# Binding a basic helical face of heat shock protein 15

The target is heat shock protein 15, a bacterial protein that binds RNA. The binder is a 64-residue miniprotein that presents two helices.

Target sequence: MSKSLENDAVETMRIDKWLWAARFFKTRSIAKAAIEGGKVHHNNERVKVSKEIRVGMELIIQQGFDKKTVVVKALSNTRGPAPVAQQLYEETEVSIARRELIASQRKLHNLARPDHRPSKKDRRQINRFKQDNDQHWSYGDE

Starting binder sequence: MTEAEYRELTRELKRINSALDDLFDRVERVLGPEYRRELEIYFGPPKNALDRASDLVHAAYRAQ

Structure prediction before any mutation:
Amino acid sequence: MSKSLENDAVETMRIDKWLWAARFFKTRSIAKAAIEGGKVHHNNERVKVSKEIRVGMELIIQQGFDKKTVVVKALSNTRGPAPVAQQLYEETEVSIARRELIASQRKLHNLARPDHRPSKKDRRQINRFKQDNDQHWSYGDE
Amino acid sequence: MTEAEYRELTRELKRINSALDDLFDRVERVLGPEYRRELEIYFGPPKNALDRASDLVHAAYRAQ
């Protein structure tokens, strides 16, 4: 039996647009540059800018010093708020654990350095970052 | 804000963000990547502002 007419199109989209929609990069142009620079891999191979992706694909994405392994959970042509954009993918547990380990190693190295003042650590910096994300300023923004 | 108002504000912010990215892509296609890079510099702060505005609207809706 011929299958030439049974080809159901699987929904796909350009990887650079998806990376932008998922908020890995600020613009599609920056996403394209990251792809061209080898910052995005699929199946342990760098991808081309023209690559199209589909739900279920696993990508390794480098953003500056952060490297994340994510599974595509949804496709979107639009860039929304950060919590909504995070719904387009799921970072693997191995990736999360690796990033947390690297952050812990970096913290331990800072404590070992002679000029570092370890009392109270960097609580102020962490709290300021969380406040910026939660927007709990001096008014009714909750 | 109502869900309808939230959806409308979010849709407007998404439209603006997409239009800017489409402009960058067209500039790259017509004038080349060095012009795209210059536009990315000029539009960095506005793109950041759009992200922050989108996050602010979302957070305000969730706070109710």

The covered surface is strongly basic. Target helices contribute Lys17, Trp20, Arg28, Ser29, Ile30 and Lys32, and nearby loops add Arg23, Lys26, Thr78, Arg79, Gly80 and Pro81. Beyond these lies a short stretch from Ala82 to Val84.

The starting binder meets this surface largely with acids. On its first helix, Asp21 pairs with target Arg28 and Glu28 with target Lys32. On its second, Asp51 pairs with target Arg23, Lys26 and Arg79, while Asp55 pairs with Arg23. Binder Ser54 and His58 rest against the target's prolines.

No laboratory measurement enters this account: the structures and the effects on binding are all computed.

## 1. Asp21 to Lys, Lys47 to Glu

This design changes Asp21 to Lys on the first helix and Lys47 to Glu on the second. The modelled interaction gets much weaker, so the starting binder remains the current lead. Asp21 had packed on target Trp20 and Arg28 and formed a salt bridge with Arg28; Lys47 had only grazed Trp20 and Lys26. The variant's placement is too uncertain to read new contacts. A likely reason is charge, since Lys21 would bring a positive group towards Arg28.

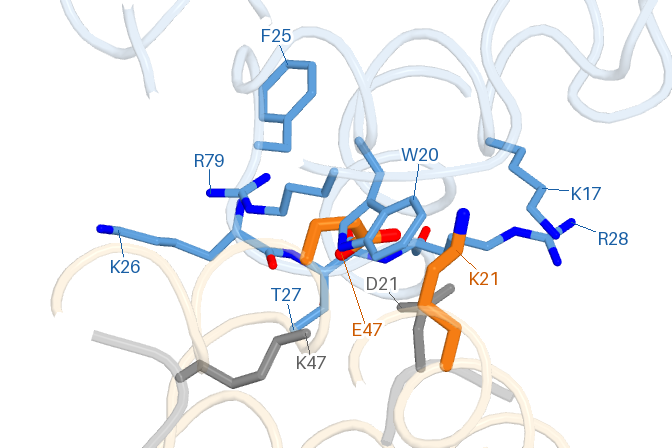
Binder changes Asp21 to Lys and Lys47 to Glu, laid onto the earlier design's pose, with old side chains gray, new ones orange and target residues including Trp20, Lys26 and Arg28 blue. In every panel, a dashed line is a polar contact in that particular model; the discussion ignores those that don't recur across predictions.

## 2. Phe24 to Ser, Asp25 to Tyr, Asp55 to Leu, His58 to Trp

Two changes fall on each helix: Phe24 to Ser and Asp25 to Tyr, then Asp55 to Leu and His58 to Trp. By the model, this design is far less likely to bind, and the lead stands. Asp55 had paired with target Arg23, its side chain also hydrogen-bonding to the backbone of Ala82, and His58 had packed on Pro81 and Pro83. Phe24 and Asp25 had done little. No reliable new pose emerges, but the loss of Asp55's charge, which leucine cannot replace, probably contributes.

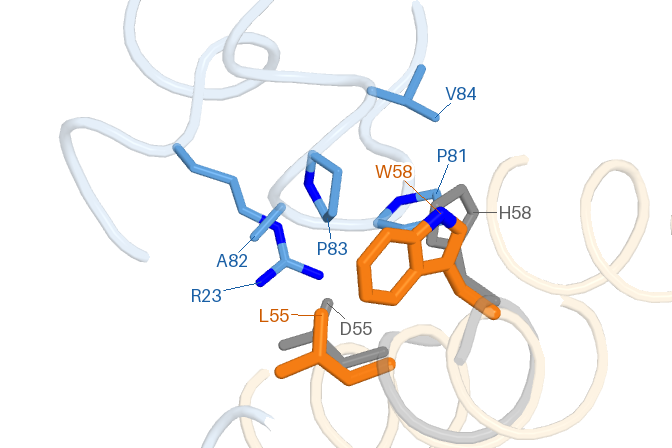
Asp55 to Leu and His58 to Trp, laid onto the earlier design's pose, with target Arg23, Pro81, Ala82, Pro83 and Val84.

## 3. Lys14 to Tyr, Arg36 to Glu

Lys14 to Tyr sits on the first helix and Arg36 to Glu on the second. The modelled interaction gets weaker, plainly but not drastically, and the lead is kept. Lys14 had packed on target Thr78 and Gly80, while Arg36 had sat uncomfortably close to target Lys32, positive beside positive. Glu36 would remove that clash of charge, so the old contacts don't explain the result, and the new pose is too unsure to help.

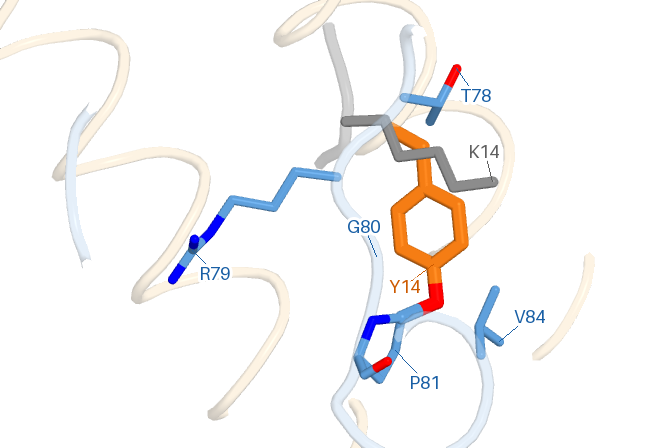
Lys14 to Tyr, with target Thr78, Arg79, Gly80, Pro81 and Val84.

## 4. Asp51 to Ser, Ala63 to Ser

Both changes are on the second helix: Asp51 to Ser near its middle and Ala63 to Ser near its end. The design is much less likely to bind, by the model, and isn't carried forward. Asp51 had formed salt bridges with target Arg23, Lys26 and Arg79, and its backbone had hydrogen-bonded to Arg23. Ala63 had no steady contact. The new arrangement can't be trusted in detail, but a neutral serine can't supply the lost charge, which is the likelier source of trouble.

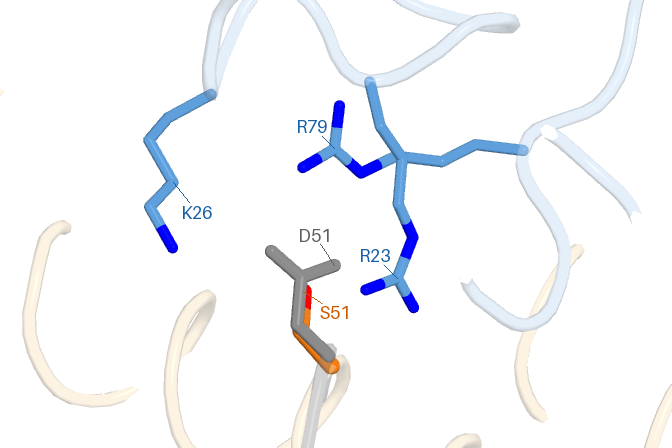
Asp51 to Ser, laid onto the earlier design's pose, with target Arg23, Lys26 and Arg79.

## 5. Ser18 to Ala, Ser54 to Pro

Here Ser18 becomes Ala on the first helix and Ser54 becomes Pro on the second. The predicted binding is far weaker, leaving the lead unchanged. Ser18 had brushed target Asn77 and Thr78; Ser54 had packed on Pro81. The model gives no dependable interface for the variant. Proline fits poorly inside a helix, so a disturbed second helix is a plausible cause, though the two changes aren't separated.

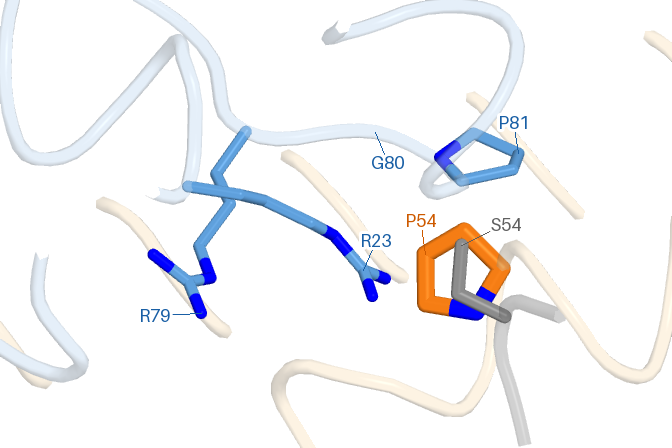
Ser54 to Pro, laid onto the earlier design's pose, with target Arg23, Arg79, Gly80 and Pro81.

## 6. Lys14 to Tyr, Asp51 to Gln

Lys14 to Tyr returns, now joined by Asp51 to Gln. Once more the modelled interaction becomes much weaker, and the lead holds. Lys14's packing on target Thr78 and Gly80 is at stake, along with Asp51's salt bridges to Arg23, Lys26 and Arg79. The new contacts remain unresolved. Glutamine is polar but uncharged, so it probably can't stand in for aspartate among three basic residues.

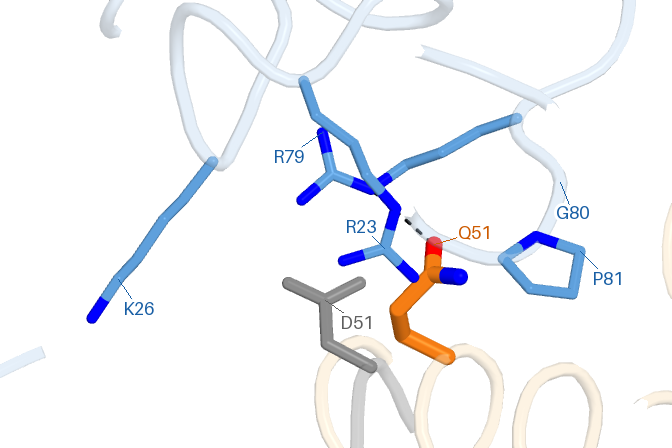
Asp51 to Gln, with target Arg23, Lys26, Arg79, Gly80 and Pro81.

## 7. Phe24 to Tyr, Arg36 to Lys, Lys47 to Asp, Ala59 to Arg

Phe24 to Tyr is on the first helix; Arg36 to Lys, Lys47 to Asp and Ala59 to Arg are on the second. This design is far less likely to bind, by the model, so the lead remains. None of the four had an important favorable contact: Phe24 and Ala59 had nothing steady, Lys47 only skimmed target Trp20 and Lys26, and Arg36 faced Lys32 with like charge. With the variant's pose also in doubt, the contacts leave this large loss unexplained.

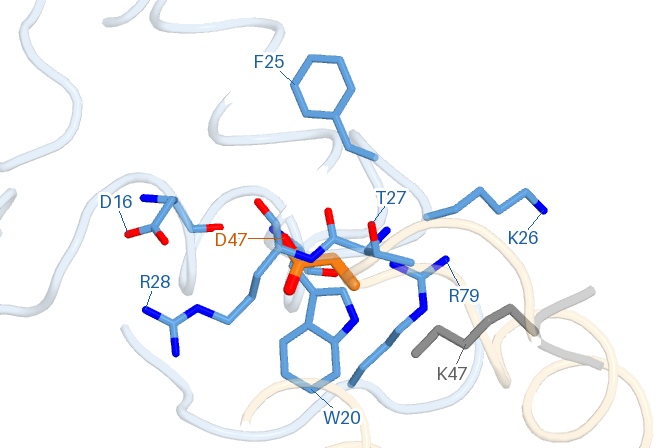
Lys47 to Asp, laid onto the earlier design's pose, with target residues including Trp20, Lys26, Thr27 and Arg79.

## 8. Asp25 to Glu, Arg37 to Asp

Asp25 to Glu lengthens an acid on the first helix, and Arg37 to Asp reverses a charge on the second. The modelled interaction gets much stronger, and this design becomes the current lead. Asp25 had barely reached target Arg28; Glu25 forms salt bridges with Arg28 and Lys32. Residue 37 has no steady contact either way. Nearby, Phe24 now packs on Ser29 and Glu40 on Ile30, while Glu28 exchanges its Lys32 salt bridge for a hydrogen bond to Ser29. The longer acid's reach probably helps, though Asp37's share is unknown.

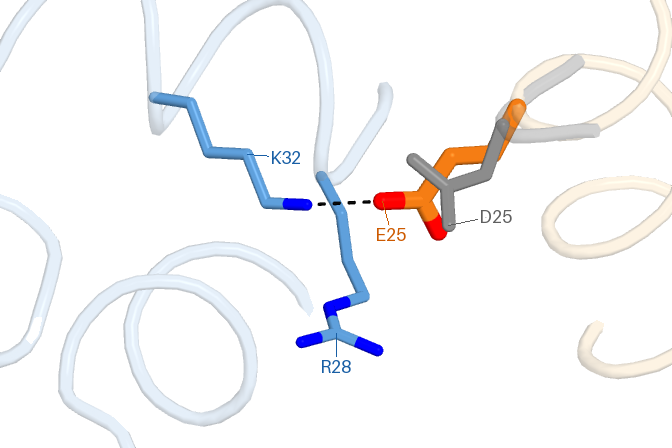
Asp25 to Glu, with the old binder laid onto the new pose and target Arg28 and Lys32 drawn.

## 9. Phe24 to Ile, Lys47 to Gln

Phe24 to Ile trims an aromatic on the first helix, and Lys47 to Gln removes a charge on the second. The design is more likely to bind, by the model, and takes over as the lead. Phe24 had packed on target Thr27 and Ser29; Ile24 keeps only Thr27. Lys47 had packed on Thr27, whereas Gln47 packs on Lys26 and Arg79. Binder Arg36 also gains a salt bridge with target Glu36. Uncharged glutamine may simply sit more easily beside two basic residues, but the changes came together.

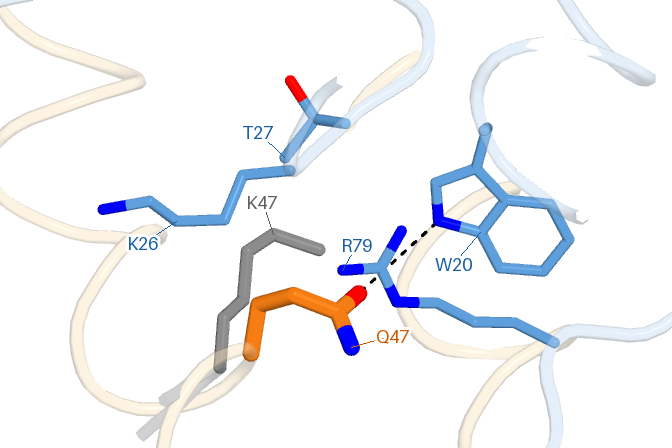
Lys47 to Gln, with target Trp20, Lys26, Thr27 and Arg79.

## 10. Asn17 to Tyr, Asp21 to Val

Both changes, Asn17 to Tyr and Asp21 to Val, lie on the first helix. The predicted interaction is far weaker, and the previous lead is retained. Asn17 had packed on target Arg79; Tyr17 does so too, and adds a hydrogen bond to Arg79 and packing on Trp20. Val21 still packs on Trp20 and Arg28 but loses Asp21's side-chain hydrogen bond to the backbone of Arg28. Gln47 and Ser54 also lose contacts, with Arg79 and Pro81. Losing the acid beside Arg28 may outweigh what Tyr17 gains.

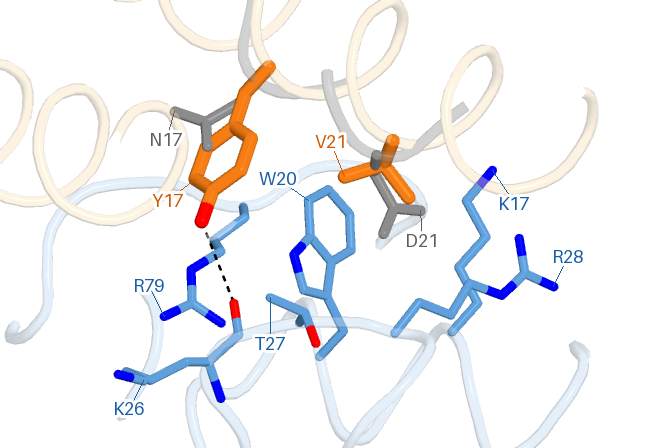
Asn17 to Tyr and Asp21 to Val, with target residues including Trp20, Arg28 and Arg79.

## 11. Glu25 to His, Asp55 to Ala

Glu25 to His alters the first helix and Asp55 to Ala the second. By the model, binding becomes far less likely; the lead does not change. Glu25 had packed on target Arg28 and paired with Lys32, while Asp55 had paired with Arg23 and hydrogen-bonded to the backbone of Ala82. The variant's contacts cannot be read with confidence. Two acids facing basic residues are gone, which probably accounts for much of the loss without showing which matters more.

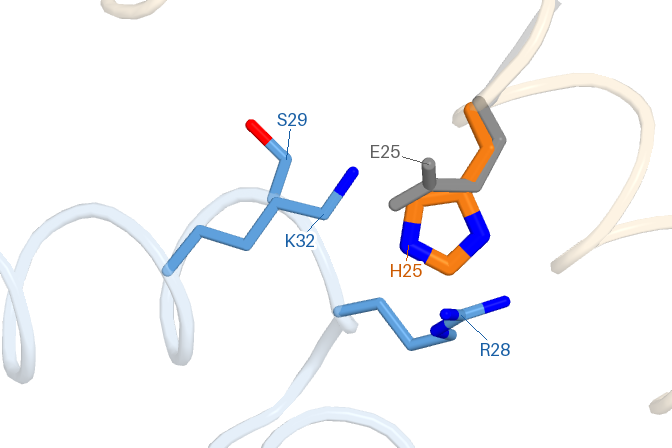
Glu25 to His, laid onto the earlier design's pose, with target Arg28, Ser29 and Lys32.

## 12. Glu40 to Ala, Asp55 to Glu

On the second helix, Glu40 to Ala shortens one side chain and Asp55 to Glu lengthens another. The modelled interaction is much weaker, so the lead is unchanged. Glu40 had packed on target Ile30; Asp55 had held Arg23 and the backbone of Ala82. Glu55 keeps the negative charge, so charge alone can't explain a fault there. The extra length may suit this spot badly, or the loss may come from Ala40; an uncertain pose leaves both open.

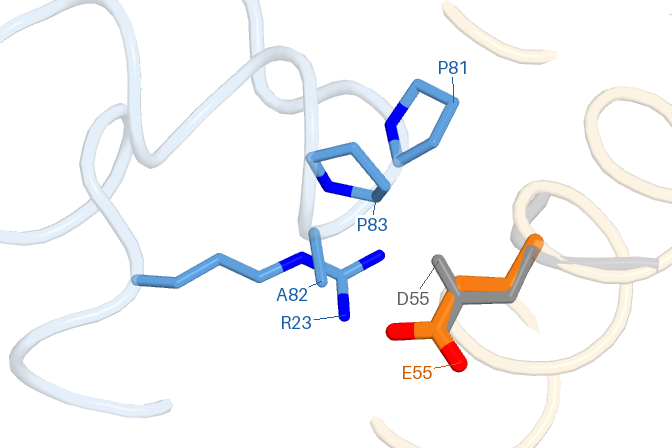
Asp55 to Glu, laid onto the earlier design's pose, with target Arg23, Pro81, Ala82 and Pro83.

## 13. Asp51 to Glu, Asp55 to Arg

Asp51 to Glu keeps an acid on the second helix, while Asp55 to Arg reverses a charge one turn on. The design is far less likely to bind, by the model, and is set aside. Asp51 had paired with target Arg23 and Arg79, and Asp55 with Arg23. How the variant sits is unclear. Arg55 would put like charge near Arg23, the more obvious problem, though longer Glu51 isn't cleared.

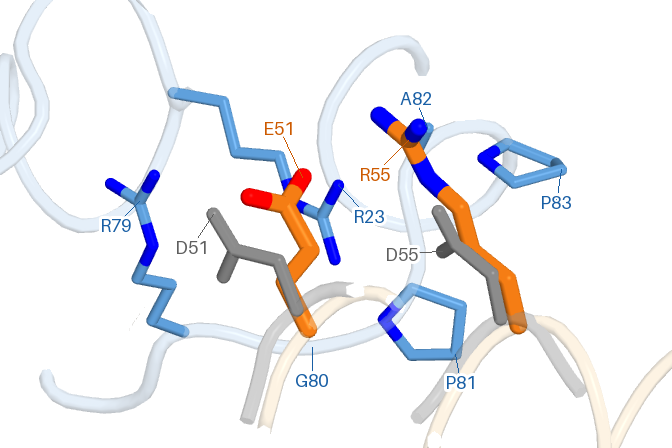
Asp51 to Glu and Asp55 to Arg, laid onto the earlier design's pose, with target residues including Arg23, Arg79 and Ala82.

## 14. Thr10 to Ser, Asn17 to Gln, Ile24 to Met, Glu25 to Asp

Four changes share the first helix: Thr10 to Ser, Asn17 to Gln, Ile24 to Met and Glu25 to Asp. The modelled interaction stays about the same, and the existing lead is kept. Gln17 only grazes target Trp20 and Arg79, where Asn17 had packed on Arg79. Met24 reaches Ser29 as well as Thr27, and Asp25 keeps the Lys32 salt bridge but not the packing on Arg28. Elsewhere, Arg36 and Glu40 gain hydrogen bonds while Gln47 and Ser54 lose packing. These gains and losses seem roughly to cancel.

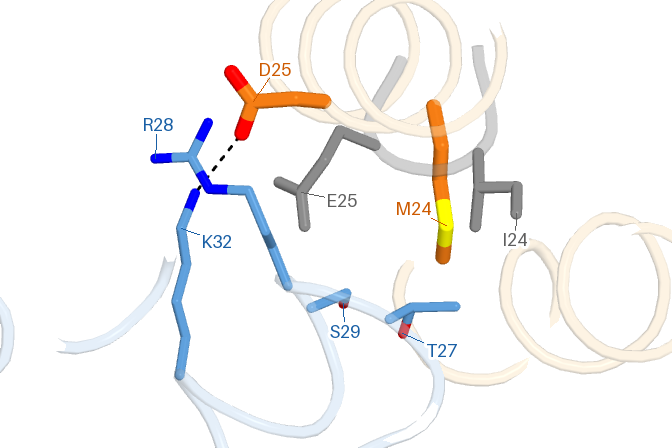
Ile24 to Met and Glu25 to Asp, with target Thr27, Arg28, Ser29 and Lys32.

## 15. Lys14 to Asp, Asn17 to Met, Asp51 to Tyr, Asp55 to Arg

Lys14 to Asp and Asn17 to Met change the first helix; Asp51 to Tyr and Asp55 to Arg change the second. Predicted binding falls sharply, and the lead stays in place. Lys14 had packed on target Thr78 and Asn17 on Arg79, while Asp51 and Asp55 had supplied the salt bridges to Arg23 and Arg79. No trustworthy replacement contacts appear. Removing both acids from this basic patch is the likeliest cause, though four changes at once prevent a firm assignment.

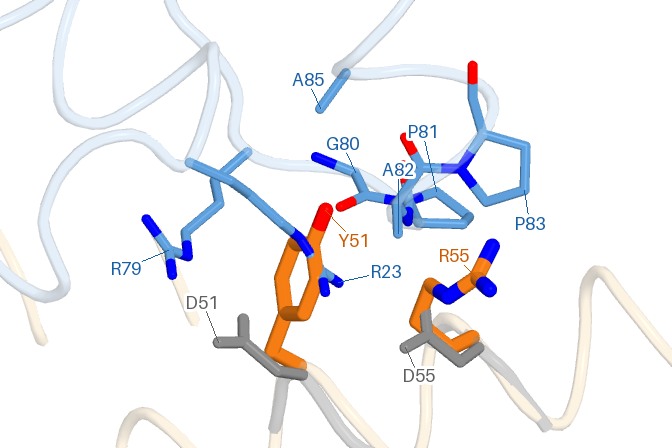
Asp51 to Tyr and Asp55 to Arg, laid onto the earlier design's pose, with target residues including Arg23, Arg79 and Pro81.

## 16. Thr10 to Ser, Ser18 to Asn, Glu38 to Asp, Ser54 to Tyr

Thr10 to Ser and Ser18 to Asn are on the first helix, Glu38 to Asp and Ser54 to Tyr on the second. The design is more likely to bind, by the model, and becomes the lead. Ser54 had packed on target Pro81; Tyr54 covers Gly80 too. Asn18 makes only light contacts, and residues 10 and 38 have none that are steady. Asn17 now packs on Trp20 and its side chain hydrogen-bonds to the backbone of Arg79, while Asp21 regains its salt bridge with Arg28. Asp51 loses its backbone hydrogen bond to Arg23. Tyrosine's broader surface probably helps, but isn't isolated.

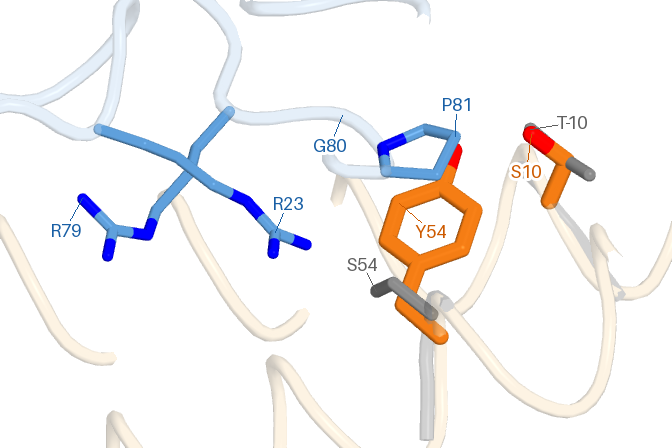
Thr10 to Ser and Ser54 to Tyr, with the old binder laid onto the new pose and target Arg23, Arg79, Gly80 and Pro81 drawn.

## The best design and what the target wants

The last design is the best overall, with a much stronger predicted interaction than the starting binder.

Final binder sequence: MTEAEYRELSRELKRINNALDDLIERVERVLGPEYRDDLEIYFGPPQNALDRAYDLVHAAYRAQ

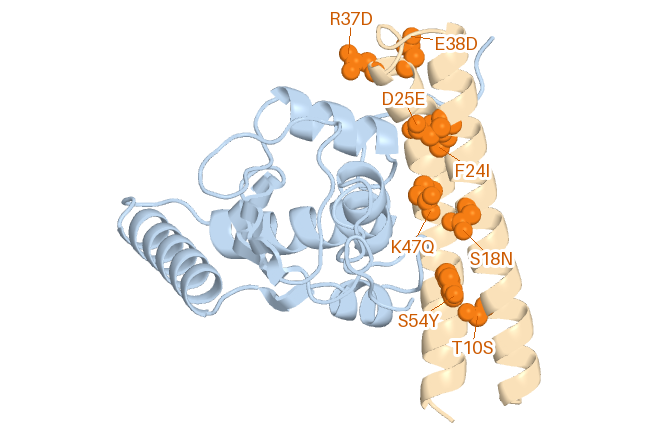
The whole final complex, with the target pale blue, the binder pale orange and the side chains that differ from the start shown as orange spheres.

The predictions favor a binder that answers this basic surface with well-placed acids. Asp51 and Asp55 hold target Arg23, with Asp51 also reaching Arg79. Every design that changes either one is predicted to be far worse, even when glutamate keeps the charge, so aspartate is the safest choice at both, although other changes were always present. Asp21 serves Trp20 and Arg28; lysine and valine there both appear in much weaker designs. Position 25 also wants an acid: glutamate reaches Arg28 and Lys32, aspartate appears in a design that holds level, and tyrosine and histidine appear in losing ones.

Around these acids, the surface favors fitted, mostly uncharged contacts. Position 54 suits a flat aromatic such as tyrosine against Gly80 and Pro81, and proline there is best avoided. Glutamine at 47 lies well beside Lys26 and Arg79, and a modest hydrophobic side chain at 24, isoleucine or perhaps methionine, suits Thr27. Asn17 and Lys14 are best kept, since no replacement tried at either comes with a gain.

Above all, the predictions advise against placing positive charge near Arg23 or Arg28, or giving up the acids that face them. Because every design combined several changes, these remain preferences to test one at a time.